User: How can a nanobody grip a surface that mixes exposed backbone groups, nonpolar patches and scattered charges? The target is a Pseudomonas DNA-binding response regulator of the LytR/AlgR family.

Target sequence: MRLKCWSRREYRELNISEFALIKAEQKYVIGVLPSGVEWFLPHKTSVEGVELAAPQFIRASRSVLVAPAHVMGVSGRSKKRVLHTTVGDYRLSRLVRLEPVMAAARSNALCL

Starting nanobody: EVQLVESGGGLVQAGGSLRLSCVASGITLGNGRYAWYRQPPGNERDWVATIYRRNAAYADSVKGRFTVSRDNAKNTLYLQMNSLEPEDTATYYCWDYKNKIWGQGTLVTVSS

Predicted complex (target, then binder):
């Protein structure tokens, strides 16, 4: 799924699979590249639409999807869990299934 | 002044191994979020791996062959690269997500 994304007055065509994370902020949907650089997705894009078109993403909340390869762990208690990703920390909704997130975190964990 | 300095690059035959180092100064690595990127000749920088706390995440192209680690006593990040392929030829950079600082890069050339 290739998208015409924008940042300030610059446009760039990006594949949805290049993003580490997708988030909704106010009226915008934003893709976050692994570097942490943010791109606005096309105005008609919704988080739900991205989830349907790119089912590899794991839903972390109503407003956040994360690529499995970028899940780094979960901390905190059940109603205040924090999802750790390569590109930042995000609240993990109590309403999402925890198993996909934990499976991704285990796949990415360091052995110590 | 915060600096990241990469070293350990060089010429290696396909199937070989190298370990890259990224020495930080002006900050303490601690449990912070840091990445390795690489820039193949004539191409954009590509994400390789991220380390944060006790977890790592890897690009699919390097998973199983590359290992990121840190040694806080030496304030140094490492990238152990095994089973190198010609496609791994690139300048390798370390990245500090918090301070938004790149290192200068170290060149890795993998010959067939």
């Amino acid at each position: 799924m290739r998208l015409k994304c924008w940042s300030r007055r610059e446009y760039r065509e990006l594949n949805i699979s290049e993003f580490a994370l997708i988030k909704a902020e106010q009226k915008y949907v934003i893709g976050v590249l692994p570097s942490g650089v943010e791109w606005f997705l096309p105005h008609k894009t919704s988080v739900e639409g991205v989830e349907l078109a790119a089912p590899q993403f794991i839903r972390a909340s109503r407003s956040v999807l994360v690529a499995p390869a970028h899940v780094m762990g979960v901390s905190g208690r059940s109603k205040k869990r924090v999802l750790h990703t390569t590109v930042g920390d995000y609240r993990l909704s109590r309403l999402v299934r925890l198993e996909p997130v934990m499976a991704a975190a285990r796949s990415n964990a360091l052995c110590l | 002044e915060v600096q990241l300095v990469e070293s350990g690059g060089g010429l290696v035959q396909a199937g070989g191994s190298l370990r890259l180092s990224c020495v930080a100064s002006g900050i303490t690595l601690g449990n912070g979020r840091y990445a390795w990127y690489r820039q193949p000749p004539g191409n954009e920088r590509d994400w390789v791996a991220t380390i944060y706390r006790r977890n790592a995440a890897y690009a699919d192209s390097v998973k199983g062959r590359f290992t990121v680690s840190r040694d806080n006593a030496k304030n140094t990040l490492y990238l152990q690269m095994n089973s190198l392929e010609p496609e791994d030829t690139a300048t390798y950079y370390c990245w500090d997500y918090k301070n938004k600082i790149w290192g200068q890069g170290t060149l890795v050339t993998v010959s067939s």

Model: It has to cover nonpolar surface while supplying partners for the polar groups it buries. Every structure and outcome here is a model's prediction, untested by experiment. Numbering is sequential along each chain, with no antibody scheme, and each variant is compared with the parent, the best design so far.

User: What does A56H do in CDR2?

Model: It is computed to be strongly unfavorable. A56 makes a backbone-to-backbone hydrogen bond with target N108, whereas the variant has no reliable docking position. Histidine may be too bulky for that close approach.

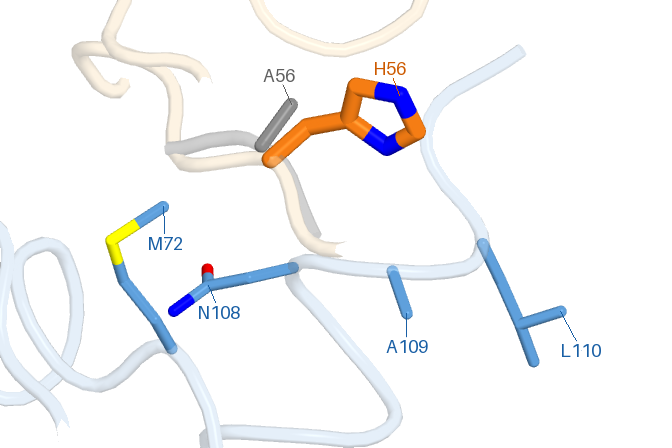
A56H, with the old side chain gray, the new one orange, and target M72, N108, A109 and L110 blue. In every panel, a dashed line is a polar contact in that particular model; the text goes by what most predictions agree on, which may be fewer bonds.

User: And A57I, next door?

Model: This too is computed to be very unfavorable. A57 lightly brushes target A69, M72, T86 and N108; with isoleucine, the binder cannot be placed confidently. A branched side chain probably lacks room.

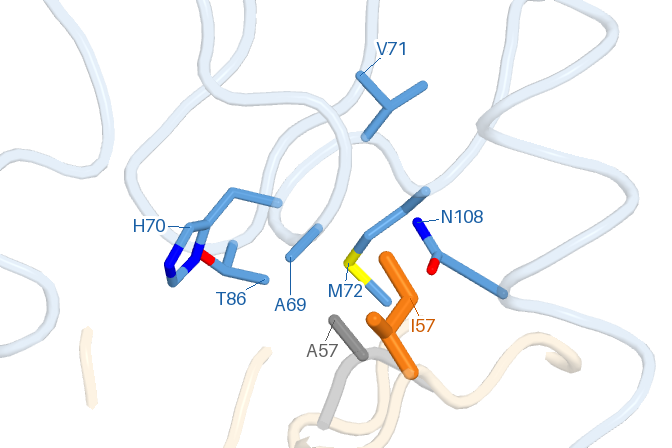
A57I beside target A69, M72, T86 and N108.

User: What about N55I?

Model: The mutation is computed to be unfavorable. In CDR2, N55 rests against target M72 and hydrogen-bonds to its backbone. Isoleucine keeps the packing but loses the bond, a cost apparently not repaid by a new contact between binder Y97 and target V87.

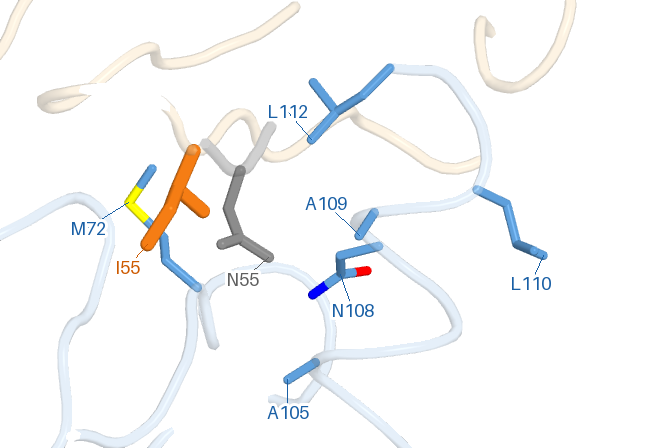
N55I with target M72, N108, L110 and L112.

User: How does Y58M fare?

Model: It is computed to be about neutral, so the parent stays. This CDR2 tyrosine only grazes target A69, and methionine finds no lasting contact, so little seems to be lost or gained.

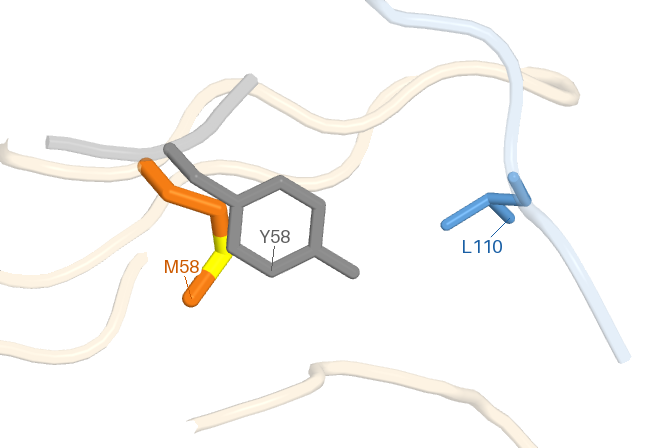
Y58M shown with target L110.

User: What happens with R33L in CDR1?

Model: R33L is computed to be highly unfavorable. Arginine forms a salt bridge with target D89, hydrogen-bonds to the backbone of T85 and T86, and lies against T86 and G88. Leucine cannot make those polar interactions, which may be why no dependable complex emerges.

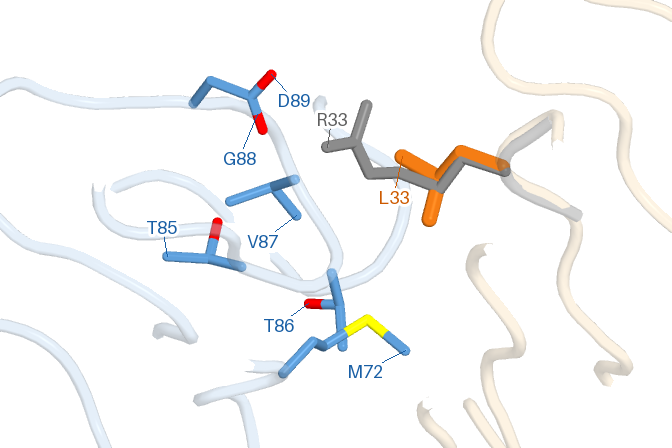
R33L laid onto the parent's pose, near target T85, T86, G88 and D89.

User: And R33T?

Model: Threonine is also computed to be strongly unfavorable, and the binder's placement becomes uncertain. Although polar, it is uncharged and probably too short to span target D89 and the neighboring backbone.

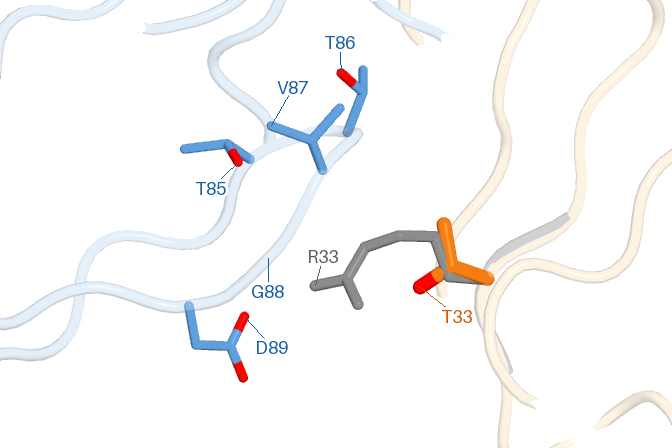
R33T overlaid on the parent's pose, with target T85 through D89.

User: What about R33S?

Model: Again the change is computed to be very unfavorable. Serine holds no stable target contact in place of arginine's network. Together, the three replacements suggest that this position needs reach, positive charge and hydrogen-bond donors.

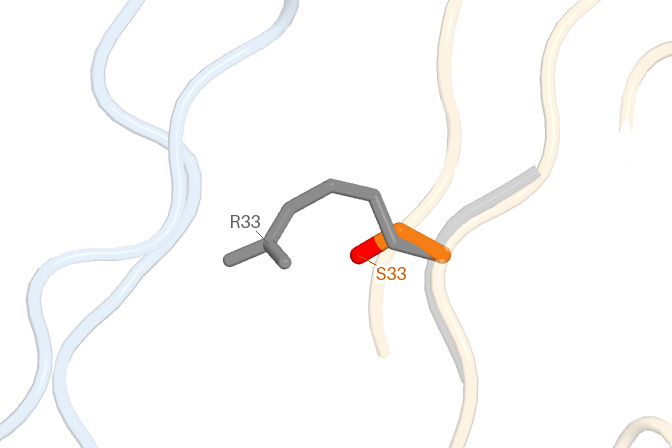
R33S with the parent laid onto the new pose, and no target residue close enough to draw.

User: What does I51N do?

Model: I51N is computed to be favorable and becomes the parent. This CDR2 position trades packing against target L110 for C111. Binder Y58 gains a backbone hydrogen bond to target N108, and binder K63 a hydrogen bond to target S107, while binder R33 stops packing against target T86. The benefit may come from this resettling along the target's C-terminal end.

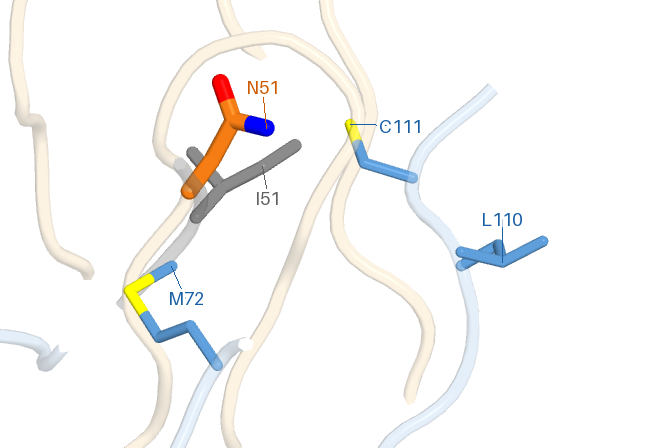
I51N near target M72, L110 and C111.

User: On that parent, how does A57S fare?

Model: It is computed to be sharply unfavorable. Alanine lightly touches target A69 through M72, T86 and N108, and serine yields no trustworthy arrangement. Since isoleucine also fares badly, the spot seems to tolerate neither bulk nor a hydroxyl.

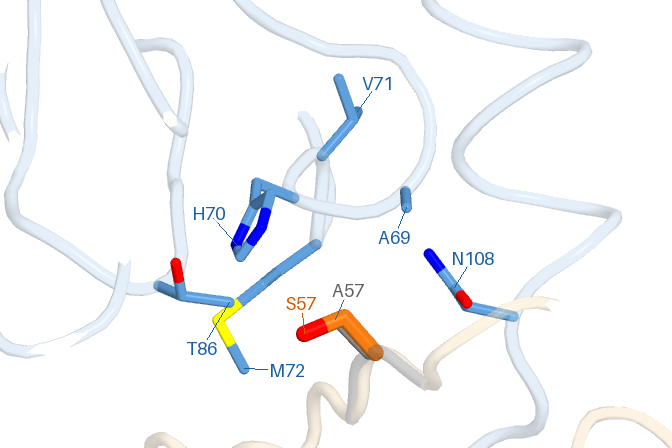
A57S placed on the parent's pose, among target A69 through M72, T86 and N108.

User: And R53Y in CDR2?

Model: This variant is computed to be strongly unfavorable. A faint contact with target C111 gives way to one with H84, against which binder Y52 now packs. The hydrogen bonds from binder Y58 and K63 to target N108 and S107 disappear, so the damage may be indirect.

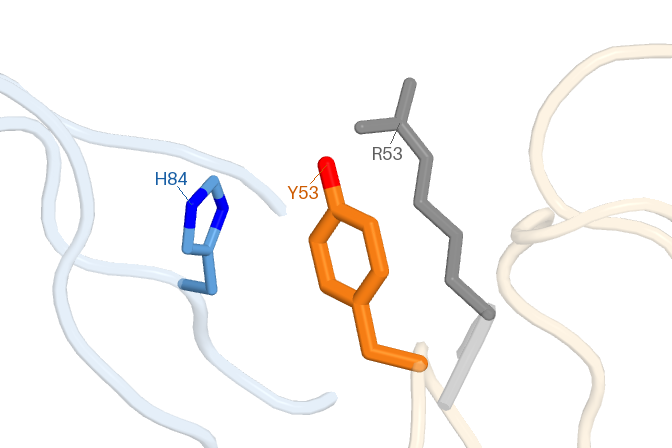
R53Y beside target H84.

User: What about W95R in CDR3?

Model: Arginine here is computed to be highly unfavorable. Tryptophan hydrogen-bonds to the backbone of target S35, which arginine scarcely reaches. Binder Y58 and K63 again lose their bonds, and binder W47 loses its packing against target A69. New contacts from binder R33 to target T86 and binder Y52 to target H84 apparently cannot compensate.

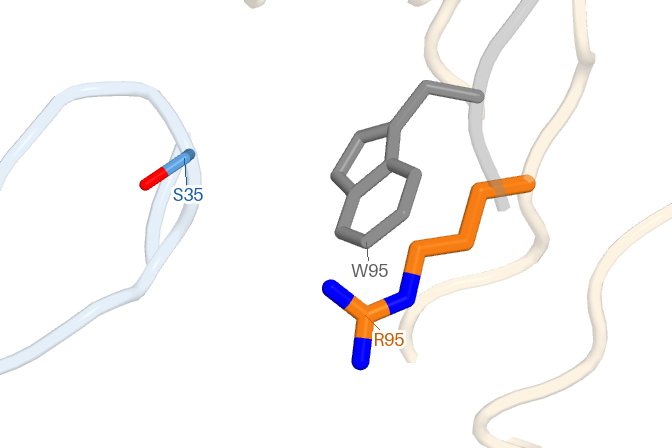
W95R beside target S35.

User: How does T50S turn out?

Model: It is computed to be very unfavorable. T50 in CDR2 nestles against target M72 and T86, while the serine variant has no convincing docked position. Serine keeps the hydroxyl, which suggests that threonine's methyl group provides important packing.

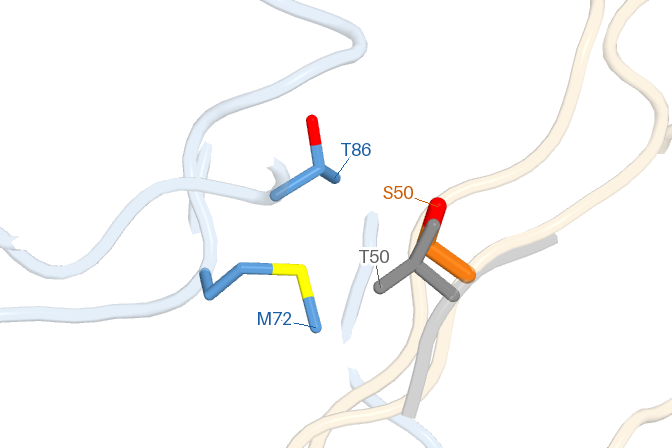
T50S with target M72 and T86.

User: What does Y58F do?

Model: Removing the hydroxyl is computed to be favorable, making I51N/Y58F the parent. The backbone hydrogen bond to target N108 persists, while packing moves from target N108 and A109 to C111. Binder framework residue T67 also meets C111. A less polar ring plausibly suits that cysteine's fairly hydrophobic side chain.

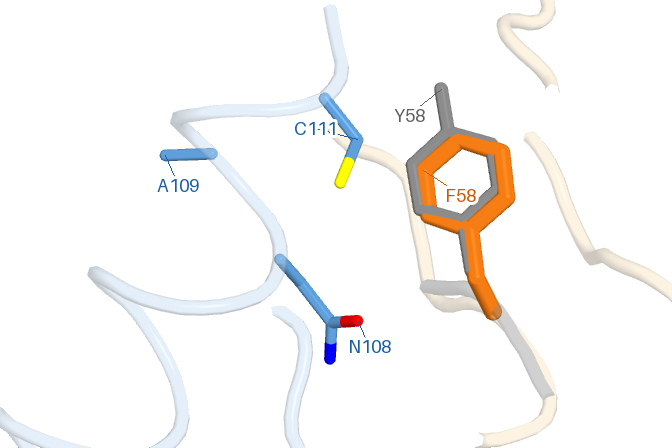
Y58F near target N108, A109 and C111.

User: And F58Q?

Model: That mutation is computed to be strongly unfavorable. Glutamine still touches target C111, but the backbone bond to N108 goes, as does binder T67's contact with C111. The ring may help position the backbone, although methionine is tolerated in the starting design, where that bond is absent.

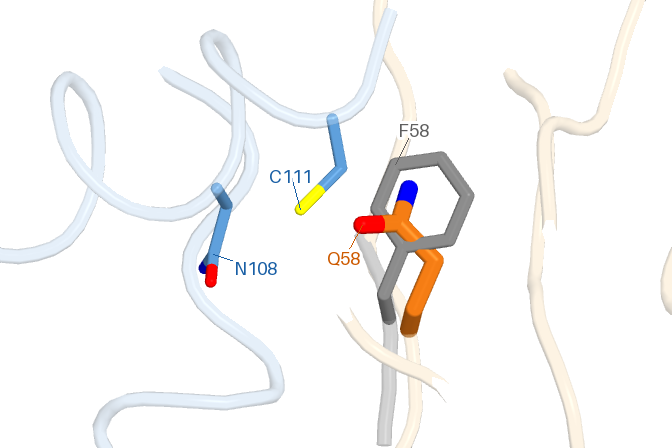
F58Q with target N108 and C111.

User: What about R54Y in CDR2?

Model: R54Y is computed to be unfavorable. Arginine only skims target L112; tyrosine packs against it and makes a backbone-to-backbone bond with L110. The binder shifts, adding contacts with target T86 and H84 through its R33 and Y52. However, binder Y37 loses its bond to the backbone of target P34, and binder W47 its packing against target A69 and T86. These framework losses seem to outweigh the gains.

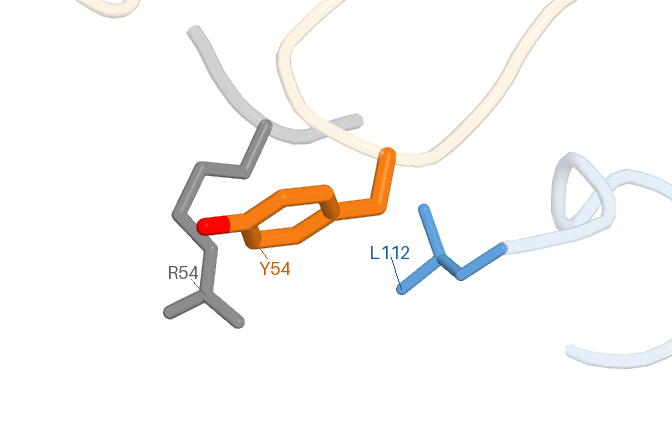
R54Y beside target L112.

User: How does A56K fare?

Model: Lysine is computed to be unfavorable. In this parent, alanine sits against target L112, whereas lysine merely brushes V71, M72, N108 and L112. Binder A57 moves from target H70 to M72, binder Y52 gains target H84, and binder T67 loses target C111. As with histidine, added size probably disturbs a close fit.

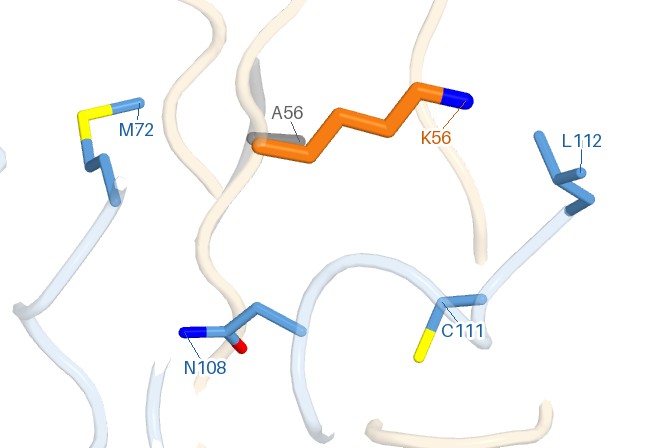
A56K among target M72, N108, C111 and L112.

User: Which design is best overall?

Model: I51N/Y58F, which is computed to be far more favorable than the start, with moderate confidence in its predicted interface.

Final sequence: EVQLVESGGGLVQAGGSLRLSCVASGITLGNGRYAWYRQPPGNERDWVATNYRRNAAFADSVKGRFTVSRDNAKNTLYLQMNSLEPEDTATYYCWDYKNKIWGQGTLVTVSS

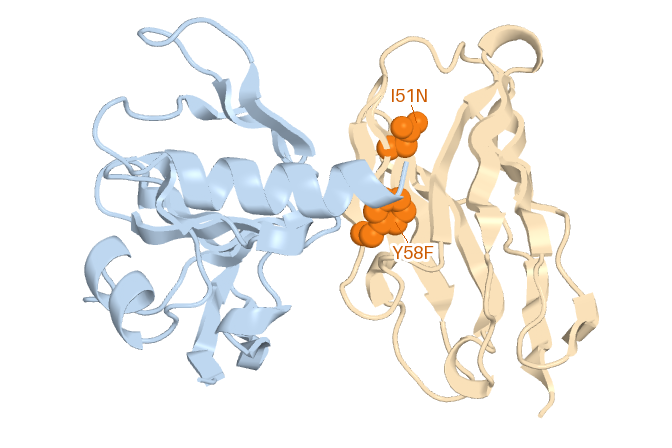
The final complex, with the target pale blue, the binder pale orange, and the I51N/Y58F side chains as orange spheres.

User: What does this target want from a binder?

Model: The predictions favor hydrogen-bond donors that reach its exposed backbone: binder R33 at target T85, with a salt bridge to D89, and binder W95 at target S35. Binder Y37 and Y97 also bond to backbone in the target's P34 loop, binder W47 supplies broad aromatic packing, and binder E44 pairs with target R12, though no variant probes those four.

In CDR2, they favor threonine at 50 and asparagine at 55 against target M72, small alanines at 56 and 57, and asparagine at 51 with phenylalanine at 58, the latter against target C111. They disfavor shortening and neutralizing R33, trimming T50, enlarging either alanine, and placing glutamine at 58 or arginine at 95. They also disfavor tyrosine at 53 or 54, where new contacts come at the expense of others across the interface.